Engineer: The target is a bacterial DUF1844 domain-containing protein.

Target sequence: MTDDKKAHTEDAGGKPQTSGSPPLPTINFATFIFSLNSSALVQLGMMEDPMTGQKTKNLPMAKQTIDVISMLEEKTRGNLDGDEAAMIKNILYDLRILYVKEKG

Starting nanobody sequence: QVQLVESGGGLVQPGGSLRLSCAASGFTFDAYIMYWVRQPPGKGLEWVSGIENVGGFTIYADSVEGRFTIIRDNDKKMVYLQMTSLKTEDTAVYYCAKGFQLLSRRGIKYEGQGTQVTVSS

Computed backbone of the complex, before any changes:
Amino acid sequence: MTDDKKAHTEDAGGKPQTSGSPPLPTINFATFIFSLNSSALVQLGMMEDPMTGQKTKNLPMAKQTIDVISMLEEKTRGNLDGDEAAMIKNILYDLRILYVKEKG
Amino acid sequence: QVQLVESGGGLVQPGGSLRLSCAASGFTFDAYIMYWVRQPPGKGLEWVSGIENVGGFTIYADSVEGRFTIIRDNDKKMVYLQMTSLKTEDTAVYYCAKGFQLLSRRGIKYEGQGTQVTVSS
């Protein structure tokens, strides 16, 4: 059975007053660390760069991003809730394994 | 205290649609990647979909890509699975789960009783 899709596109999309940008995420420790994690995954070539749509590997930059996350873990030790501490620990563990595998 | 409560399952015919919901409480929601996993009758758990904590990246199992959409609402601490073009092979108990890394199945934990989806003529 083929359901006729709404064919009217006049109602779709593009108001002149939309900002054209997605809403900014709420900034807190968890969302900031995840933004760094996503950057590292893109730099490891594991995910497409959302700006270009392509996968490219940049291992020196991935290492630098992982080192930033590691420094943040050290500087925040003792000042995170249990979930935040578990998150950054597990992110670092997984990123370090991926880095070693991609380096080769 | 950690709770993941799934709802929205039911009986649908092949080609139908459902939207599953997961209400989260008792933990720092923004610290986790959220997933849907499922257990078909007589089988083990299968990973279905995941969404990173700010919603920028999603991933899907090959068997559901293009038919299912994972969504999260951090303000409401909700995760959804919009399912379309359902097939009999989608019949399963669906669980909401949490973990730390989008591309890793390590540490994925589910807490709820799940919600039954049955796709049948």

Analyst: All structures and outcomes here are computed predictions, not experimental measurements.

Engineer: With each chain numbered sequentially, does F100R in the binder's CDR3 loop reduce affinity?

Analyst: Yes, predicted affinity decreases, so the starting design remains the incumbent. F100 rests against A86, M87 and N90 on a target helix, while the arginine variant has no reliable pose. A charged side chain probably suits this largely nonpolar patch less well than a ring.

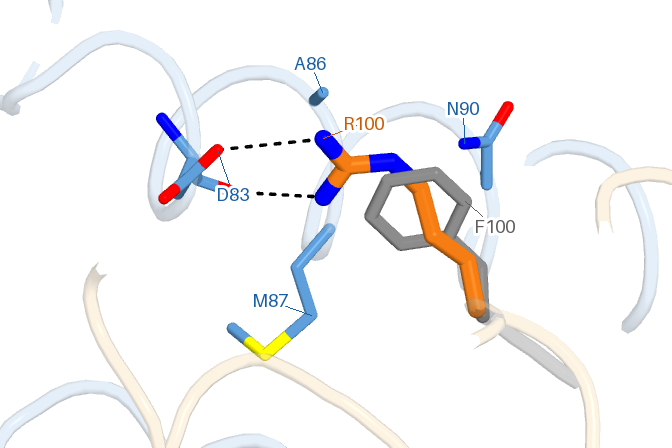
F100R near target D83, A86, M87 and N90, with the old side chain gray, the new one orange and target residues blue. Throughout, dashed lines are the polar contacts of just the one model drawn; some don't hold up in repeat predictions, and the text doesn't count them.

Engineer: Does F57W+F100Y compromise binding relative to the incumbent?

Analyst: No, it's a predicted improvement, and both mutations carry forward. In CDR2, W57 keeps target M47 but trades S38 and P50 for P16, Q17 and T18. Y100 adds a hydroxyl while keeping the ring against target A86, M87 and N90. This round cannot assign the gain to either mutation.

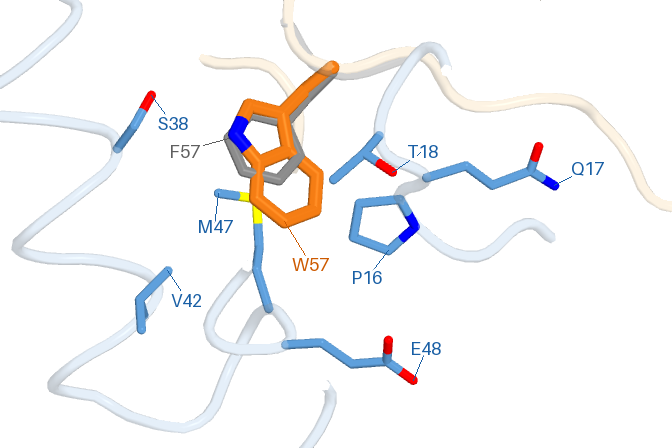
F57W among target P16, Q17, T18, S38 and M47.

Engineer: How would you describe the impact of V54L+R105V on binding?

Analyst: Strongly negative in the prediction, so the incumbent stays. Binder V54 lies against target P25 and T31 in the starting design, and R105 only grazes target G13 in the incumbent. The variant cannot be placed with confidence. Leucine may crowd its site, or the lost charge may matter.

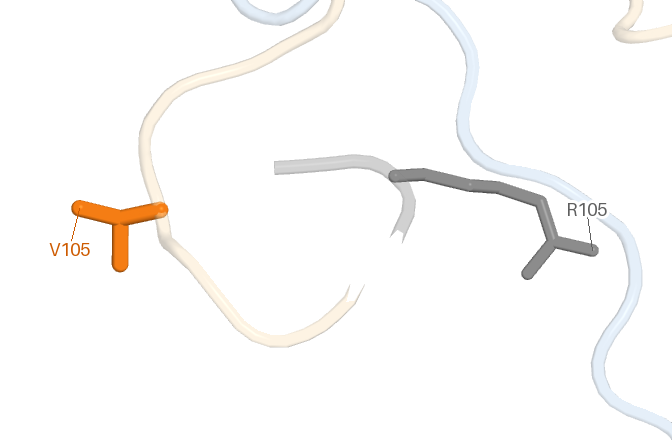
R105V, with no target residue near enough to be drawn.

Engineer: Is W57Y+R105P bad news for binding?

Analyst: Yes, predicted binding is far worse, and both are dropped. W57's contacts with target P16, Q17, T18 and M47 give way to an uncertain pose. Tyrosine offers a smaller ring, and proline could distort the CDR3 backbone, but their effects are not separated.

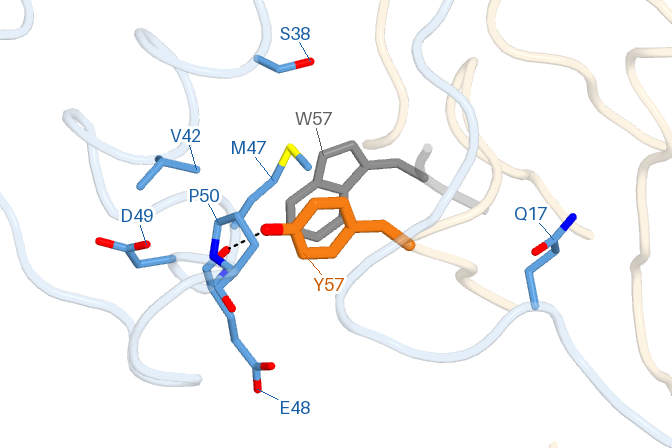
W57Y near target Q17, S38, V42, M47 and P50.

Engineer: Is A31L+W57F harmful or helpful?

Analyst: Very harmful, by the prediction, so neither is kept. In CDR1, A31 sits against target D83, while W57 reaches target P16 to T18 and M47. No dependable pose emerges for the pair. Leucine may be too bulky beside the aspartate, though the ring shrinks at the same time.

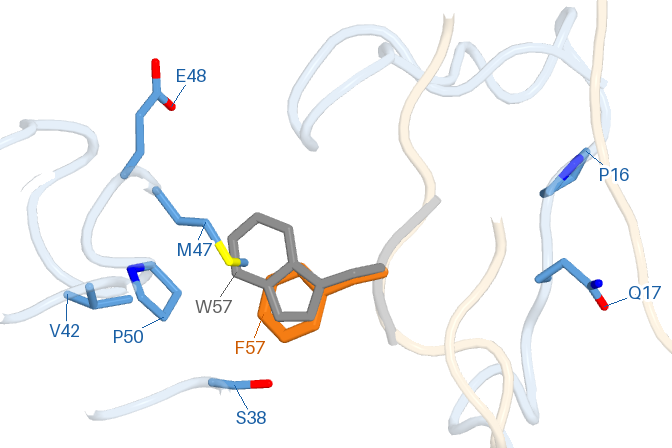
W57F near target P16, Q17, S38, M47 and P50.

Engineer: Does G56E reduce the binder's affinity?

Analyst: No, predicted affinity holds steady, and the incumbent keeps G56. Both residues make a backbone hydrogen bond with target S19. E56 also touches target P22, W57 reaches target P50, and R105 forms a salt bridge with target D11. The added contacts don't explain the level result.

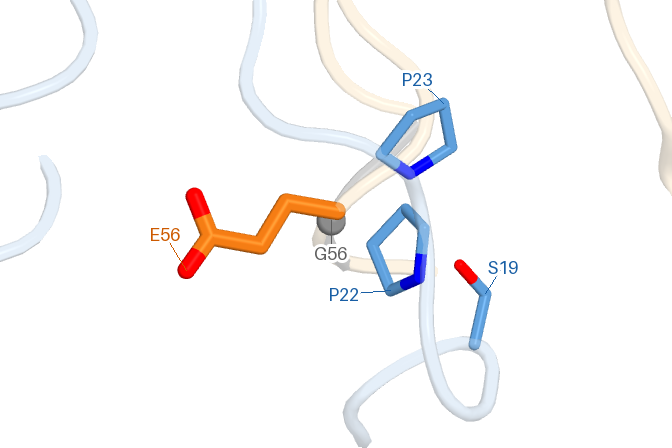
G56E beside target S19, P22 and P23.

Engineer: Does G55V compromise binding?

Analyst: No, modelled binding improves, making this the incumbent. G55's backbone hydrogen bond to target S19 goes, and V55 only brushes target T18, S38 and P50. Elsewhere, binder D30 gains target T31 and V54 gains target F34 and S35, while W57 and E65 release target Q17 and L103 releases target P16. Valine may stiffen CDR2, favoring the target helix over the N-terminal stretch.

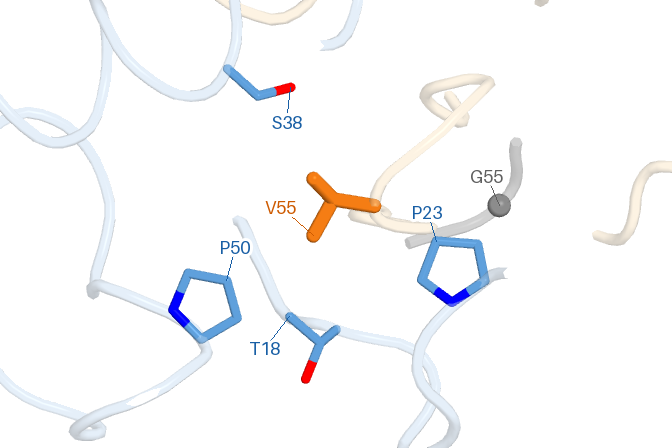
G55V near target T18, P23, S38 and P50.

Engineer: What is the impact of D30P+Y32F in CDR1?

Analyst: Negligible, as predicted here, so the incumbent stands. D30 hydrogen-bonds to target N28 and lies against T31, whereas P30 only skims that area. F32 stays against target D83 but lacks tyrosine's hydrogen bond to it. These bonds seem dispensable, unless something offsets their loss.

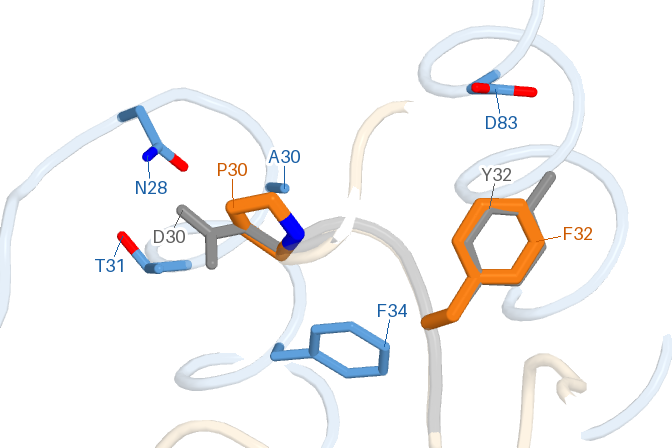
D30P+Y32F with target N28, A30, T31, F34 and D83.

Engineer: Is Y100L bad news for binding?

Analyst: Yes, computed binding falls sharply, and Y100 stays. Its ring covers target A86, M87 and N90, but with leucine the binder's placement is uncertain. Hydrophobicity alone appears insufficient, and this patch probably wants a broad, flat face.

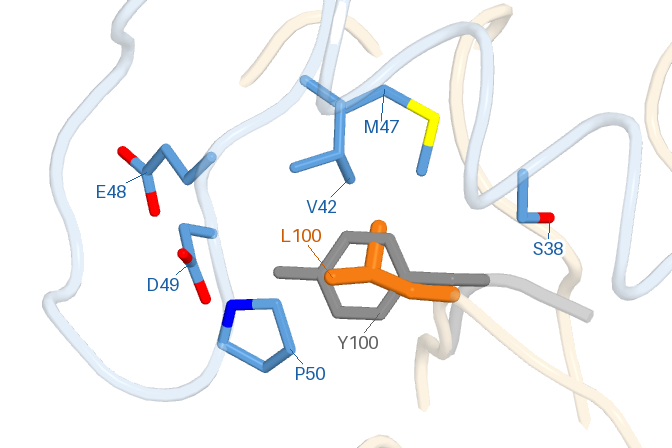
Y100L, with target S38, V42, M47 and P50 drawn.

Engineer: Is R106W in CDR3 harmful or helpful?

Analyst: Severely harmful in the prediction, and it is discarded. R106 forms a salt bridge with target D94, hydrogen-bonds to N90's side chain and backbone, and leans on Y93. Tryptophan has no charge and fewer hydrogen-bond donors, which may be why it yields no convincing pose.

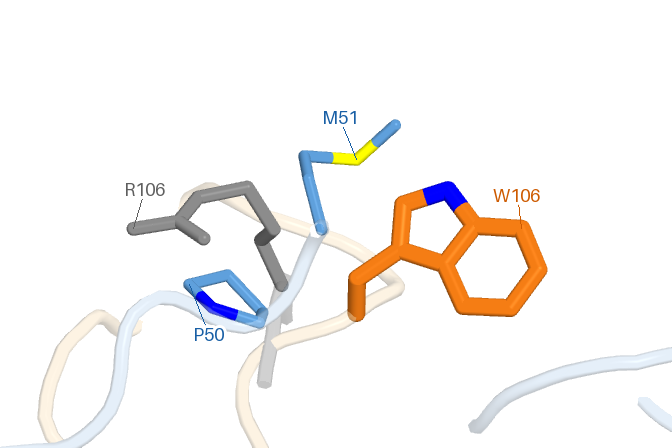
R106W, with target P50 and M51 drawn.

Engineer: Does T28N+I33V reduce affinity?

Analyst: No, predicted affinity increases, and both CDR1 mutations join the incumbent. Binder N28 keeps the packing and backbone hydrogen bond with target D83, but loses threonine's side-chain bonds to target D81 and D83. V33, one carbon smaller than isoleucine, still meets target F34. The contacts don't explain the gain or show which mutation supplies it.

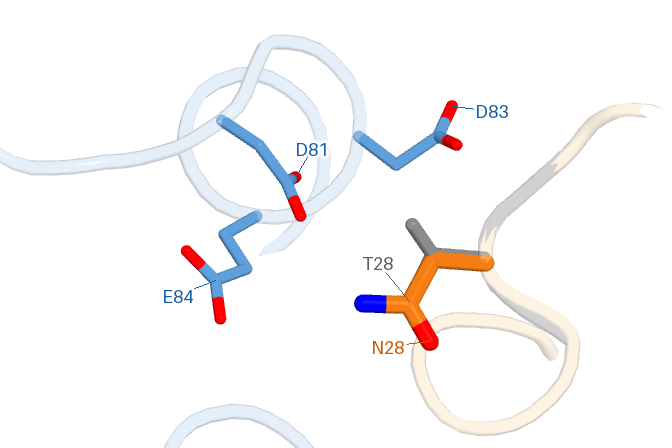
T28N beside target D81, D83 and E84.

Engineer: Does W57F alone compromise binding relative to this incumbent?

Analyst: No, it's a predicted improvement and carries forward. The pose shifts: F57 keeps target S38, V42 and M47 and exchanges L41 for P50, while V55 settles against target S38 and L103 leaves target L41. The smaller ring may fit this mostly nonpolar surface better. That casts suspicion on A31L in the earlier pair, although the surrounding sequence now differs.

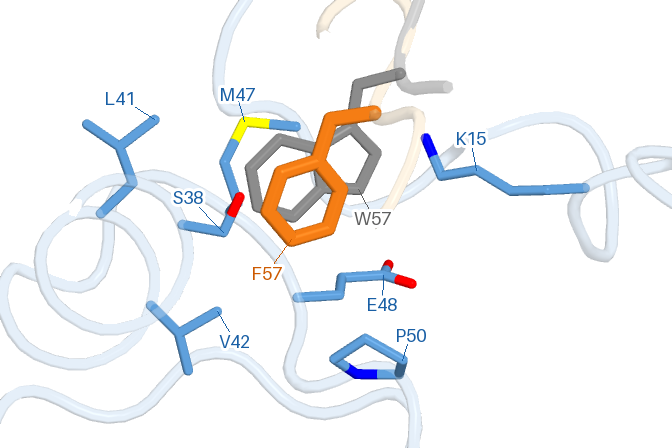
W57F among target S38, L41, V42, M47 and P50.

Engineer: How would you describe the impact of V54L+Q101I?

Analyst: Strongly negative, by the prediction, so both are dropped. V54 touches target T31 and F34, while Q101 in CDR3 hydrogen-bonds to target N37 and lies against L41 and D94. The variant has no trustworthy pose. Isoleucine cannot make that bond, but V54L also appears in an earlier losing pair, so either could be responsible.

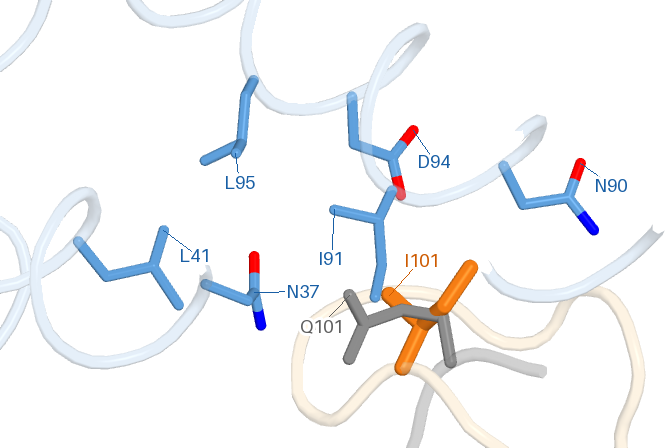
Q101I near target N37, L41, I91 and D94.

Engineer: Is Q101T+R105L bad news for binding?

Analyst: Yes, modelled binding is much worse, and the incumbent stays. T101 gives up target N37 and L41, instead touching I91 and hydrogen-bonding to D94. R105 rests on target T2, whereas L105 finds no consistent partner. The pose moves, and binder S104 loses its packing and hydrogen bond with target D94.

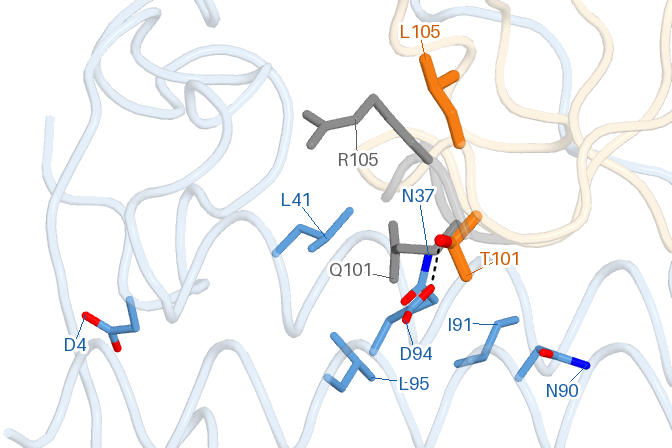
Q101T+R105L with target D4, N37, L41, I91 and D94.

Engineer: Is Q101T on its own harmful or helpful?

Analyst: Very harmful in the prediction, even without R105L, so Q101 stays. T101 again leaves target N37 and L41 for I91 and a bond to D94. As the pose shifts, S104 loses target D94 and R106 loses its bond to target N90's backbone. Threonine is polar but probably too short to bridge the two helices as glutamine does.

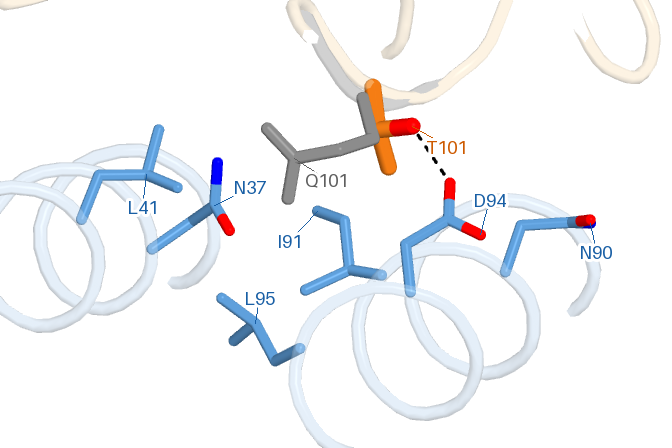
Q101T near target N37, L41, N90, I91 and D94.

Engineer: Does V55T+R105T reduce affinity?

Analyst: Yes, predicted affinity drops steeply, and neither is kept. T55 only grazes target S38, where valine sits firmly, and T105 loses arginine's contact with target T2. In the shifted pose, binder N28 bonds to target D81 and L103 regains target L41, but D30 loses target T31 and S104 loses target D94. Either added polarity at 55 or lost charge at 105 could be the cause.

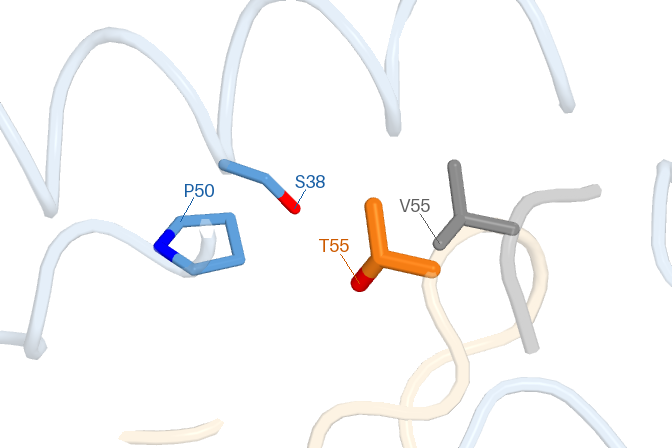
V55T beside target S38 and P50.

Engineer: Does Y100V compromise binding?

Analyst: Yes, it is predicted to compromise it badly, so Y100 remains. Valine keeps target M87 and N90 but misses A86. The binder shifts, with A31 and Y32 losing their packing against target D83 and V55 leaving target S38, though V54 gains target S35. As with leucine, a smaller aliphatic group seems a poor substitute for the ring.

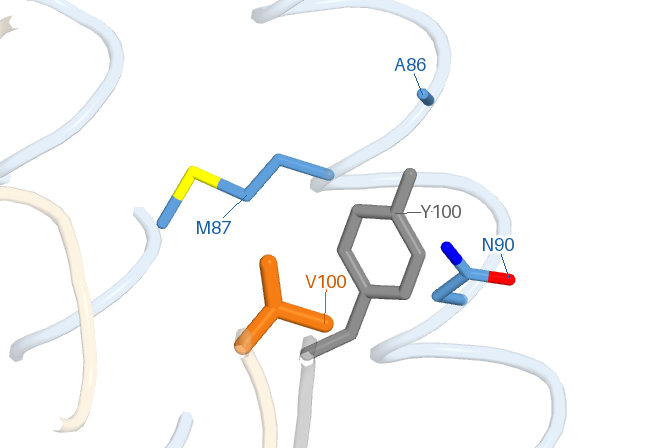
Y100V against target A86, M87 and N90.

Engineer: Which design is best overall?

Analyst: The one carrying T28N+I33V+G55V+F100Y, with position 57 back at phenylalanine. Its predicted binding is far better than the start's, and its interface is modelled with confidence.

Final sequence: QVQLVESGGGLVQPGGSLRLSCAASGFNFDAYVMYWVRQPPGKGLEWVSGIENVVGFTIYADSVEGRFTIIRDNDKKMVYLQMTSLKTEDTAVYYCAKGYQLLSRRGIKYEGQGTQVTVSS

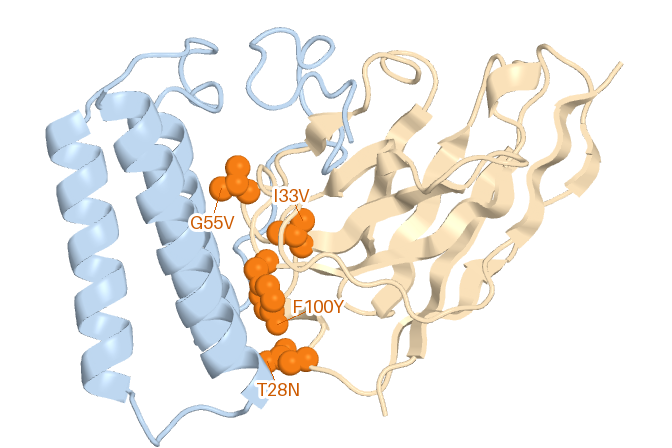
The final complex, with the target pale blue, the binder pale orange and side chains that differ from the start as orange spheres.

Engineer: What does this target want from a binder?

Analyst: In CDR3, the predictions favor an aromatic ring at 100 over target A86, M87 and N90, a glutamine at 101 reaching target N37, and an arginine at 106 engaging target N90 and D94, with S104 also bonding to D94. In CDR2, they favor valine over glycine at 55 and, in the final setting, phenylalanine over tryptophan at 57, against target S38, V42, M47 and P50. CDR1 meets target D83 and F34 and seems more tolerant, with binder N28 and V33 favored as a pair.

They argue against arginine or aliphatic residues at binder position 100, threonine at 101 and tryptophan at 106. Leucine at 31 or 54 and replacements of R105 also deserve caution, though these appear only alongside other mutations.